A nanobody against an Erysipelotrichales excisionase family DNA binding domain-containing protein

The binder covered a largely helical surface of this target, where leucine, isoleucine and aromatic side chains lay beside charged residues and short loops.

Target: MAKKILLRASDVAEMLDVSISKAYKIIHEANEKLEKMNKLTIRGRIPYEYLNDILYFSESKVNKEDE

Starting nanobody (VHH): QVQLQESGGGLVQAGGSLRLSCAASGNIDTILSMGWYRQAPGKEREFVAAINRQGNTNYADSVKGRFTISRDNAKNTVYLQMNSLKPEDTAVYYCASNGGLYWGQGTQVTVSS

In silico complex, binder last:
Amino acid sequence: MAKKILLRASDVAEMLDVSISKAYKIIHEANEKLEKMNKLTIRGRIPYEYLNDILYFSESKVNKEDE
Amino acid sequence: QVQLQESGGGLVQAGGSLRLSCAASGNIDTILSMGWYRQAPGKEREFVAAINRQGNTNYADSVKGRFTISRDNAKNTVYLQMNSLKPEDTAVYYCASNGGLYWGQGTQVTVSS
């Protein structure tokens, strides 16, 4: 199993230059999507690779077969 | 929730140009990036272009030099300028946010030979 780097809201806020409140919203929405894809999530955390996929529309771990 | 509305699709001759638009509404504060995918009949959906809040862009190799993505922050709208269109660009073009968290309904682009 590949090692994951998990970011906290403070990490996301600093990385993206957004408020902590906005960072929590971002993490929440991303994790809701992952859960709908039957992927494990940790509340208040987001995998760095998934955040990077969001920022650049890359396909590191997203299965496009869904829906 | 985020709603995405595409426009600008249609029929165009090879060598021609089209400009697609995608307007975002709803909880737009959480949008980090917007972009385009496309899907031709019988093919997998493929990435086309994206732009993020920092202004970084990403393009599929097949469209580099022909397509340009841009953003109007005031209108929460992204544009895809498609030049030098080829029949193989024919597809339904989907606007997406955050790499696919939210999707538009798609707009048909047909490039005649």

All structures and binding effects were computed, not measured. Numbering ran sequentially along each chain, without an antibody scheme. Each candidate carried replacements in the baseline, the best binder so far.

1. Leu32Arg/Gly99Phe. In CDR1, Leu32 lay against target Leu16, Ile26, Ile54 and Leu55; in CDR3, Gly99 grazed target Asp53, Ile54 and Phe57. The variant was predicted to bind far less avidly than the baseline. No reliable pose emerged, perhaps because arginine brought charge into a hydrophobic patch.

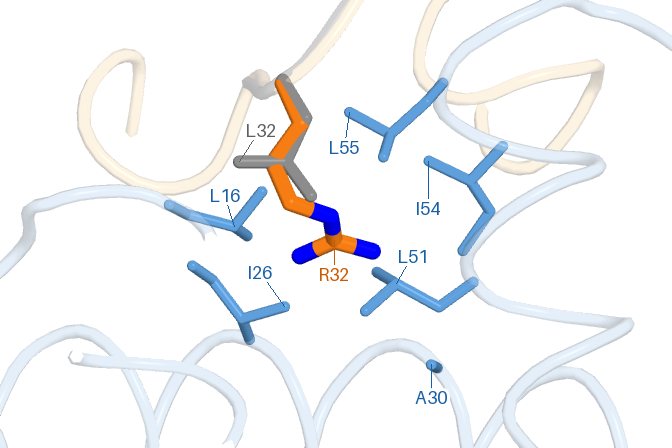
Leu32Arg on the baseline pose near target Leu16, Ile26, Ile54 and Leu55, with the old side chain gray, the new orange and target residues blue. Each close-up shows one of several predicted models, with close polar atoms joined by dashes; the discussion ignores those that don't recur across predictions.

2. Gly35Thr/Gly99Ser/Tyr102Phe. Both glycines skimmed target Phe57, and CDR3 Tyr102 brushed target Glu29. According to the model, binding fell sharply. The complex was uncertain, leaving the cause unresolved.

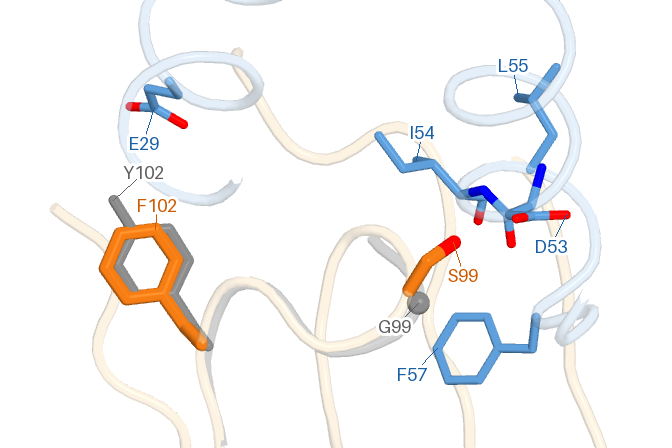
Gly99Ser/Tyr102Phe on the baseline pose near target Glu29 and Phe57.

3. Ser33Tyr/Gly35Val/Leu101Phe. CDR1 Ser33 hydrogen-bonded to the target's Ile54 backbone and met its Leu55 and Phe57. Gly35 bordered that Phe57, and CDR3 Leu101 rested on target Lys33. The set was likely a major setback. Its placement was unreliable; larger side chains may have crowded Phe57.

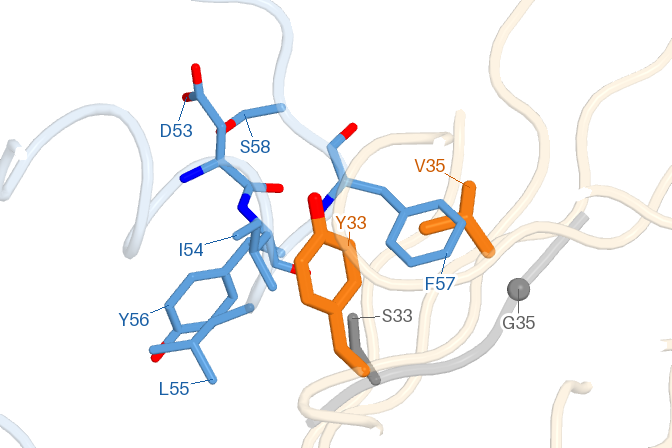
Ser33Tyr/Gly35Val on the baseline pose near target Ile54, Leu55 and Phe57.

4. Leu32Asp/Leu101Tyr. These leucines contacted the target's hydrophobic patch and Lys33, respectively. Checked in silico, the pair looked like a severe downgrade. No dependable pose formed. Burying aspartate would plausibly cost hydration, as with arginine.

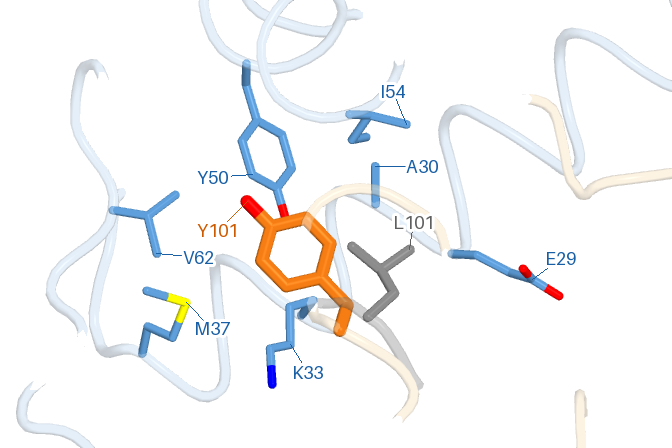
Leu101Tyr on the baseline pose near target Lys33, Tyr50 and Ile54.

5. Asn58Leu/Gly99Phe. CDR2 Asn58 hydrogen-bonded to the target's Tyr56 backbone, while Gly99 made only glancing contact. Carrying both, the binder was expected to bind much worse than the baseline. The pose was doubtful. Leucine could not supply that bond, though Phe99 may also have hurt.

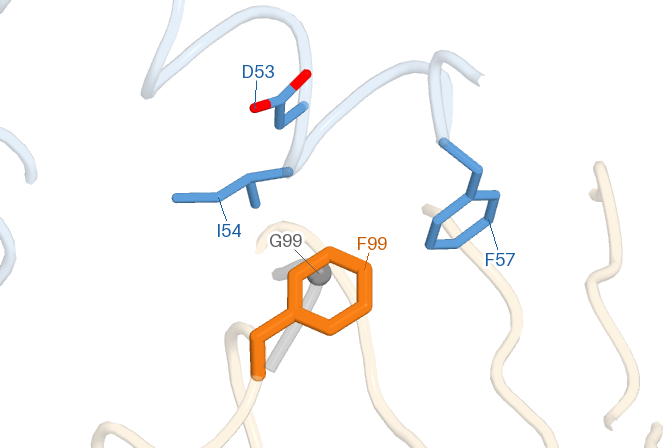
Gly99Phe near target Asp53, Ile54 and Phe57.

6. Gly35Ala/Asn98His. Gly35 bordered target Phe57, and CDR3 Asn98 leaned on target Ile54. In silico, affinity declined steeply. The binder could not be placed reliably; either site may have lacked room.

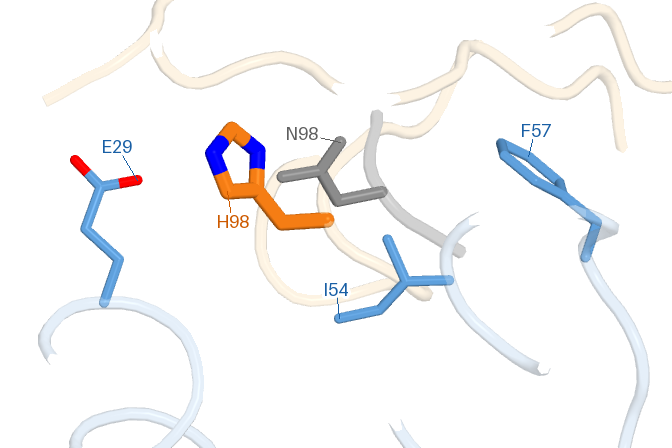
Asn98His on the baseline pose near target Ile54 and Phe57.

7. Thr30Leu/Leu32Met. CDR1 Thr30 touched target Lys25, Ile26 and Glu29, hydrogen-bonding to the last; Leu32 sat on the hydrophobic patch. The variant was predicted to bind less avidly than the baseline. Its pose was uncertain, but losing threonine's hydroxyl offered a possible explanation.

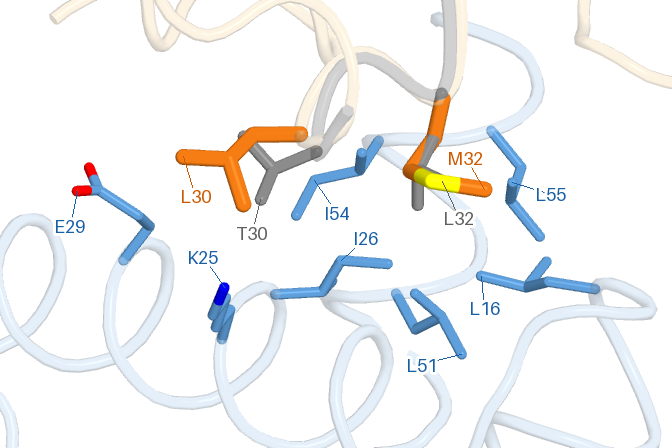
Thr30Leu/Leu32Met near target Leu16, Ile26 and Glu29.

8. Ser97Ile/Asn98Val. In CDR3, Ser97 grazed target Phe57 and Asn98 met target Ile54. According to the model, binding decreased greatly. No trustworthy pose resulted; adjacent beta-branched residues might have distorted the loop.

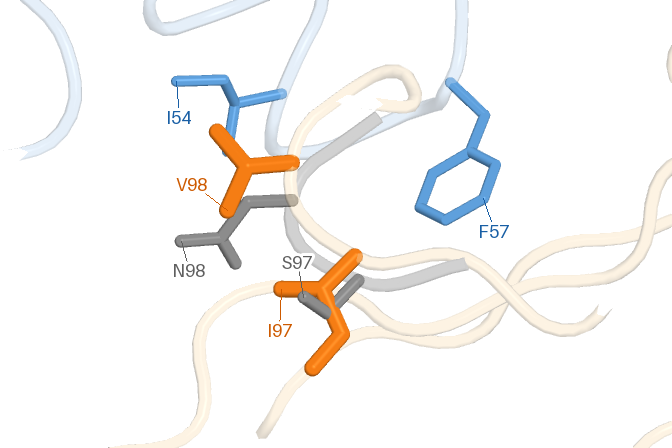
Ser97Ile/Asn98Val on the baseline pose near target Ile54 and Phe57.

9. Asn52Met/Asn98Trp. CDR2 Asn52 touched target Leu55 and hydrogen-bonded to its backbone; Asn98 met target Ile54. The pair was likely a large setback. The complex was poorly defined, possibly reflecting a lost backbone bond or tryptophan's bulk.

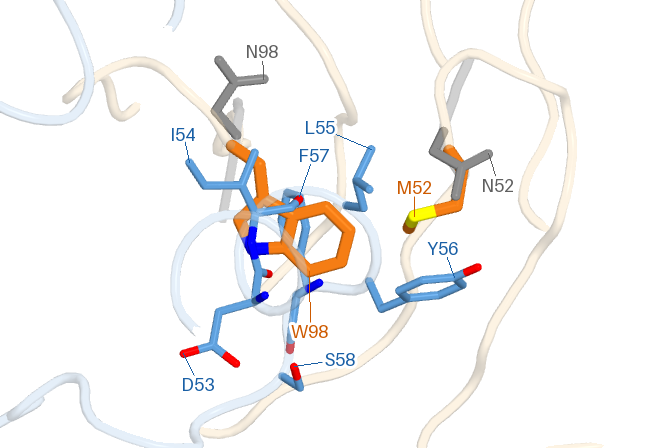
Asn52Met/Asn98Trp on the baseline pose near target Ile54 and Leu55.

10. Gly99Asn/Gly100Asp. Gly99 skimmed target Asp53, Ile54 and Phe57, and Gly100 skimmed target Lys33. Checked in silico, this looked like an upgrade, and it became the baseline. Asn99 hydrogen-bonded to the backbones of target Asp53 and Ser58 and pressed against Asp53 and Phe57. Asp100's backbone bonded to target Lys33, while binder Asn52 lost its packing against target Leu55. The new polar anchors probably helped, although neither replacement was tested alone.

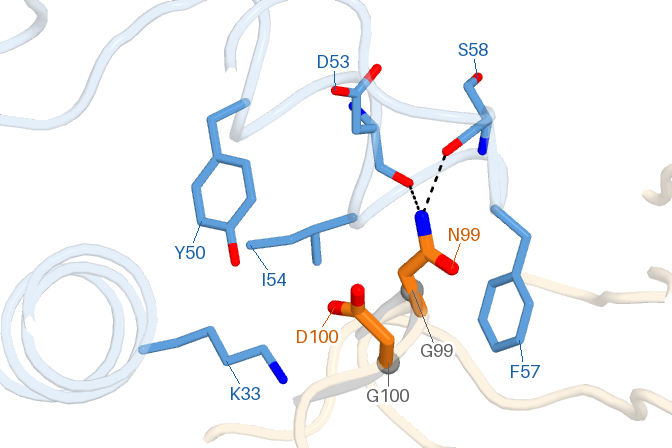
Gly99Asn/Gly100Asp near target Lys33, Asp53, Phe57 and Ser58.

11. Ser33Asp/Asp100Ser/Leu101Phe. Ser33 bonded to the target's Ile54 backbone; Asp100 and Leu101 engaged target Lys33. With these, the binder was predicted to bind far worse than the baseline. No credible pose emerged. Aspartate may have suited serine's close, nonpolar surroundings poorly.

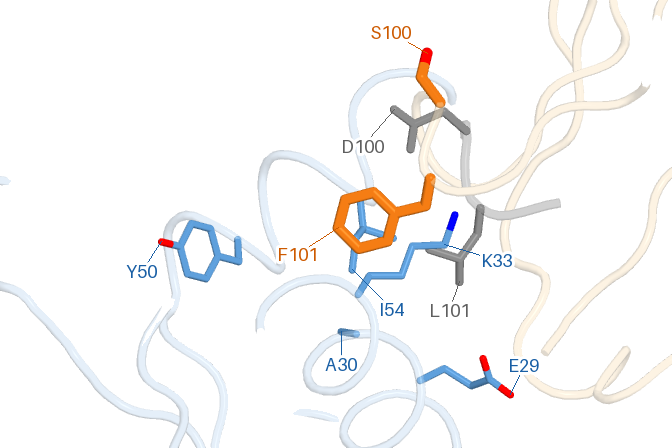
Asp100Ser/Leu101Phe near target Lys33, Tyr50 and Ile54.

12. Met34Ile/Gly35Gln. Both CDR1 residues lightly touched target Phe57. In silico, affinity dropped far below the baseline's. Ile34 made no persistent contact, and Gln35 only brushed target Ile54. Despite gains that included a salt bridge from binder Asp29 to target Lys22, binder Ser33, Tyr37 and Asn56 lost packing against target Leu55, Phe57 and Tyr56, respectively. Every candidate enlarging Gly35 had lost, suggesting that Phe57 needed the space.

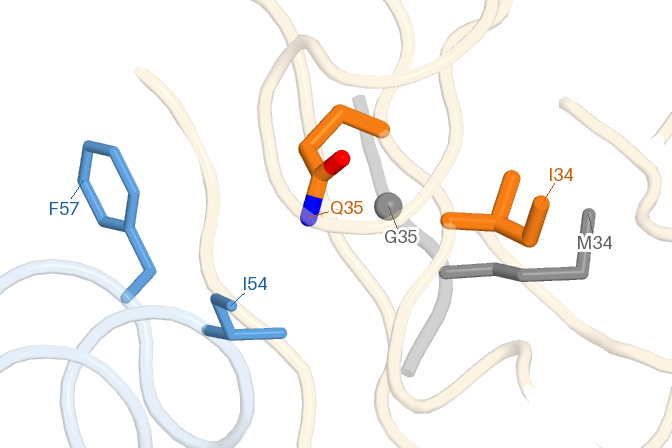
Met34Ile/Gly35Gln near target Ile54 and Phe57.

13. Asp29Gln/Leu32Ile/Tyr102Leu. CDR1 Asp29 grazed target Lys22, Leu32 occupied the hydrophobic patch, and Tyr102 brushed target Glu29. The variant was expected to bind much less avidly than the baseline. Its pose was unreliable; removing an acid near target lysines, or the tyrosine, may have mattered.

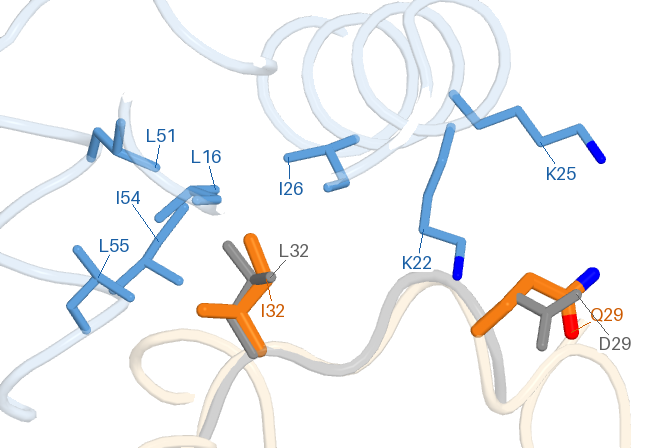
Asp29Gln/Leu32Ile on the baseline pose near target Lys22, Lys25 and Ile26.

14. Gln54Leu/Asn99Arg. CDR2 Gln54 skimmed target Met15 and Tyr56; Asn99 bonded to the target's Asp53 and Ser58 backbones. According to the model, binding increased, and the pair was carried forward. Leu54 met target Leu55. Arg99 formed a salt bridge with target Asp53 while retaining the Ser58 bond and Phe57 contact. Packing against target Leu55 returned for binder Asn52 but lapsed for Leu32. Charge pairing, added nonpolar contact or both could explain the gain.

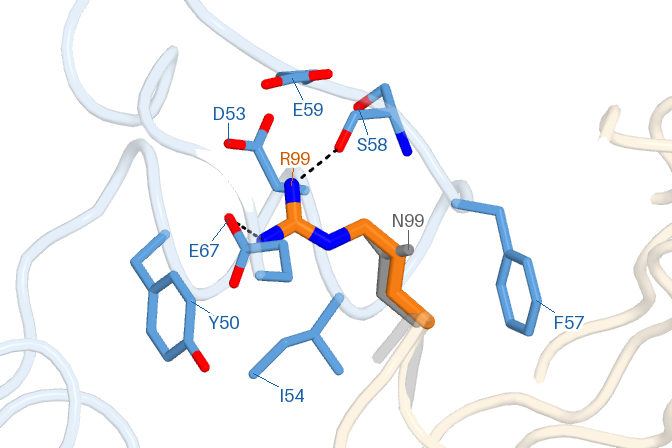
Asn99Arg near target Asp53, Phe57 and Ser58.

15. Leu32Ile/Arg99Asn/Leu101Trp. Leu32 touched target Leu16, Ile26 and Ile54, Arg99 paired with target Asp53, and Leu101 rested on target Lys33. The set was likely an improvement and became the baseline. Ile32 also reached target Leu55, and Asn99 traded the salt bridge for its earlier backbone bond. Trp101 spread across target Glu29, Ala30, Lys33 and Ile54 and hydrogen-bonded to Tyr50. Elsewhere, binder Asp29 shifted from target Lys22 to a salt bridge with Lys25, Arg53 bonded to the target's Leu16 and Asp17 backbones, and Asp100 lost its bond. The indole's breadth and NH donor plausibly helped, but no candidate isolated it, and Ile32 had also appeared in a losing set.

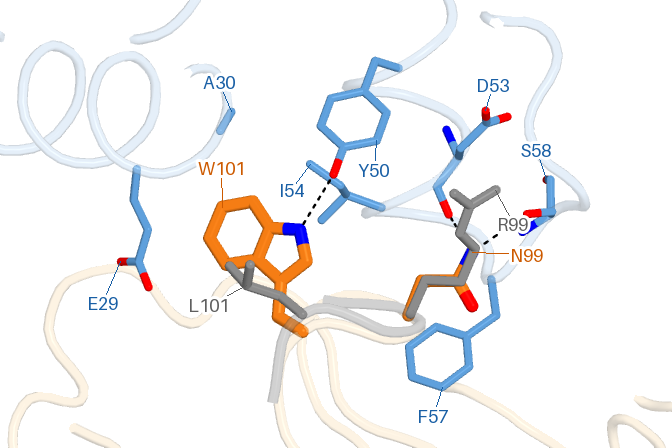
Arg99Asn/Leu101Trp near target Glu29, Ala30, Tyr50 and Asp53.

16. Asn99Pro/Tyr102Trp. Asn99 held the target's Asp53 and Ser58 backbones, and Tyr102 now hydrogen-bonded to target Glu29. Checked in silico, the pair looked like a substantial downgrade. Pro99 moved against target Glu29, Ala30 and Ile54, while Trp102 made no lasting contact. Binder Asn98 gained a bond to the target's Ile54 backbone, but this apparently could not offset the lost CDR3 anchors.

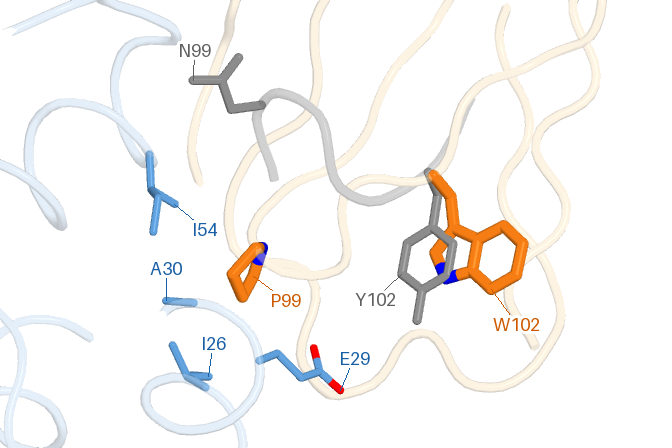
Asn99Pro/Tyr102Trp near target Glu29, Ala30 and Ile54, with the old binder laid onto the new pose.

17. Thr30Ile/Leu54Glu. Thr30 touched target Lys25 and Ile26 and bonded to Glu29; Leu54 now lay against target Leu16. So modified, the binder was predicted to bind worse than the baseline. Ile30 contacted all of threonine's partners without the hydrogen bond, and Glu54 merely brushed target Met15. Either loss could have been responsible.

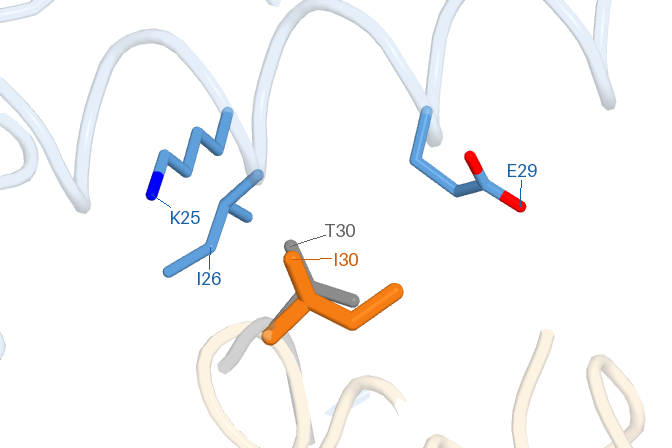
Thr30Ile near target Lys25, Ile26 and Glu29.

Candidate 15 was the best overall, with a confidently modelled interface and far better predicted binding than the start. It carried Leu32Ile/Gln54Leu/Gly99Asn/Gly100Asp/Leu101Trp.

Final nanobody: QVQLQESGGGLVQAGGSLRLSCAASGNIDTIISMGWYRQAPGKEREFVAAINRLGNTNYADSVKGRFTISRDNAKNTVYLQMNSLKPEDTAVYYCASNNDWYWGQGTQVTVSS

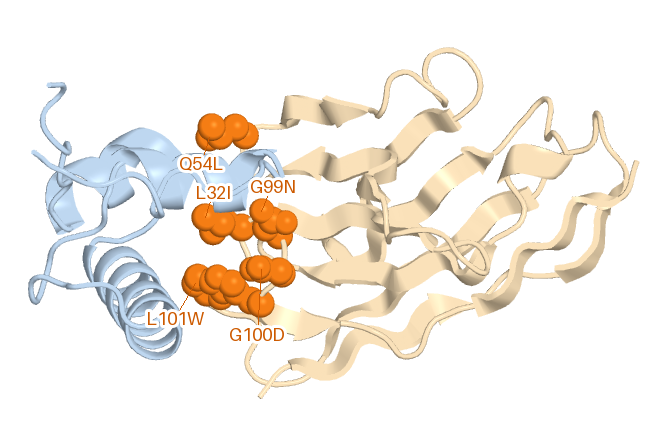
The final complex, with the target pale blue, the binder pale orange and side chains differing from the start as orange spheres.

The predictions favored a nonpolar core ringed by hydrogen bonds. Target Leu16, Ile26, Ile54 and Leu55 suited leucine or isoleucine at binder position 32, with Leu54 alongside. Target Phe57 sat among binder Ser33, Tyr37, Phe47, Ala50 and Ala96, apparently needing Gly35 to leave room. The target's backbone from Asp53 to Ser58 favored polar partners: Ser33, Asn52, Asn58, and asparagine or arginine at 99. Along the target helix, Lys25 paired with binder Asp29, Glu29 with the hydroxyls of Thr30 and Tyr102, and the surface around Ala30 and Lys33 with Trp101.

Since replacements always came in groups, the cautions remained inferences. The predictions disfavored charge at binder position 32, any side chain at 35, replacing Ser33 or Asn98, and trading the hydrogen-bonding residues at 30, 52, 58, 99 or 102 for nonpolar ones.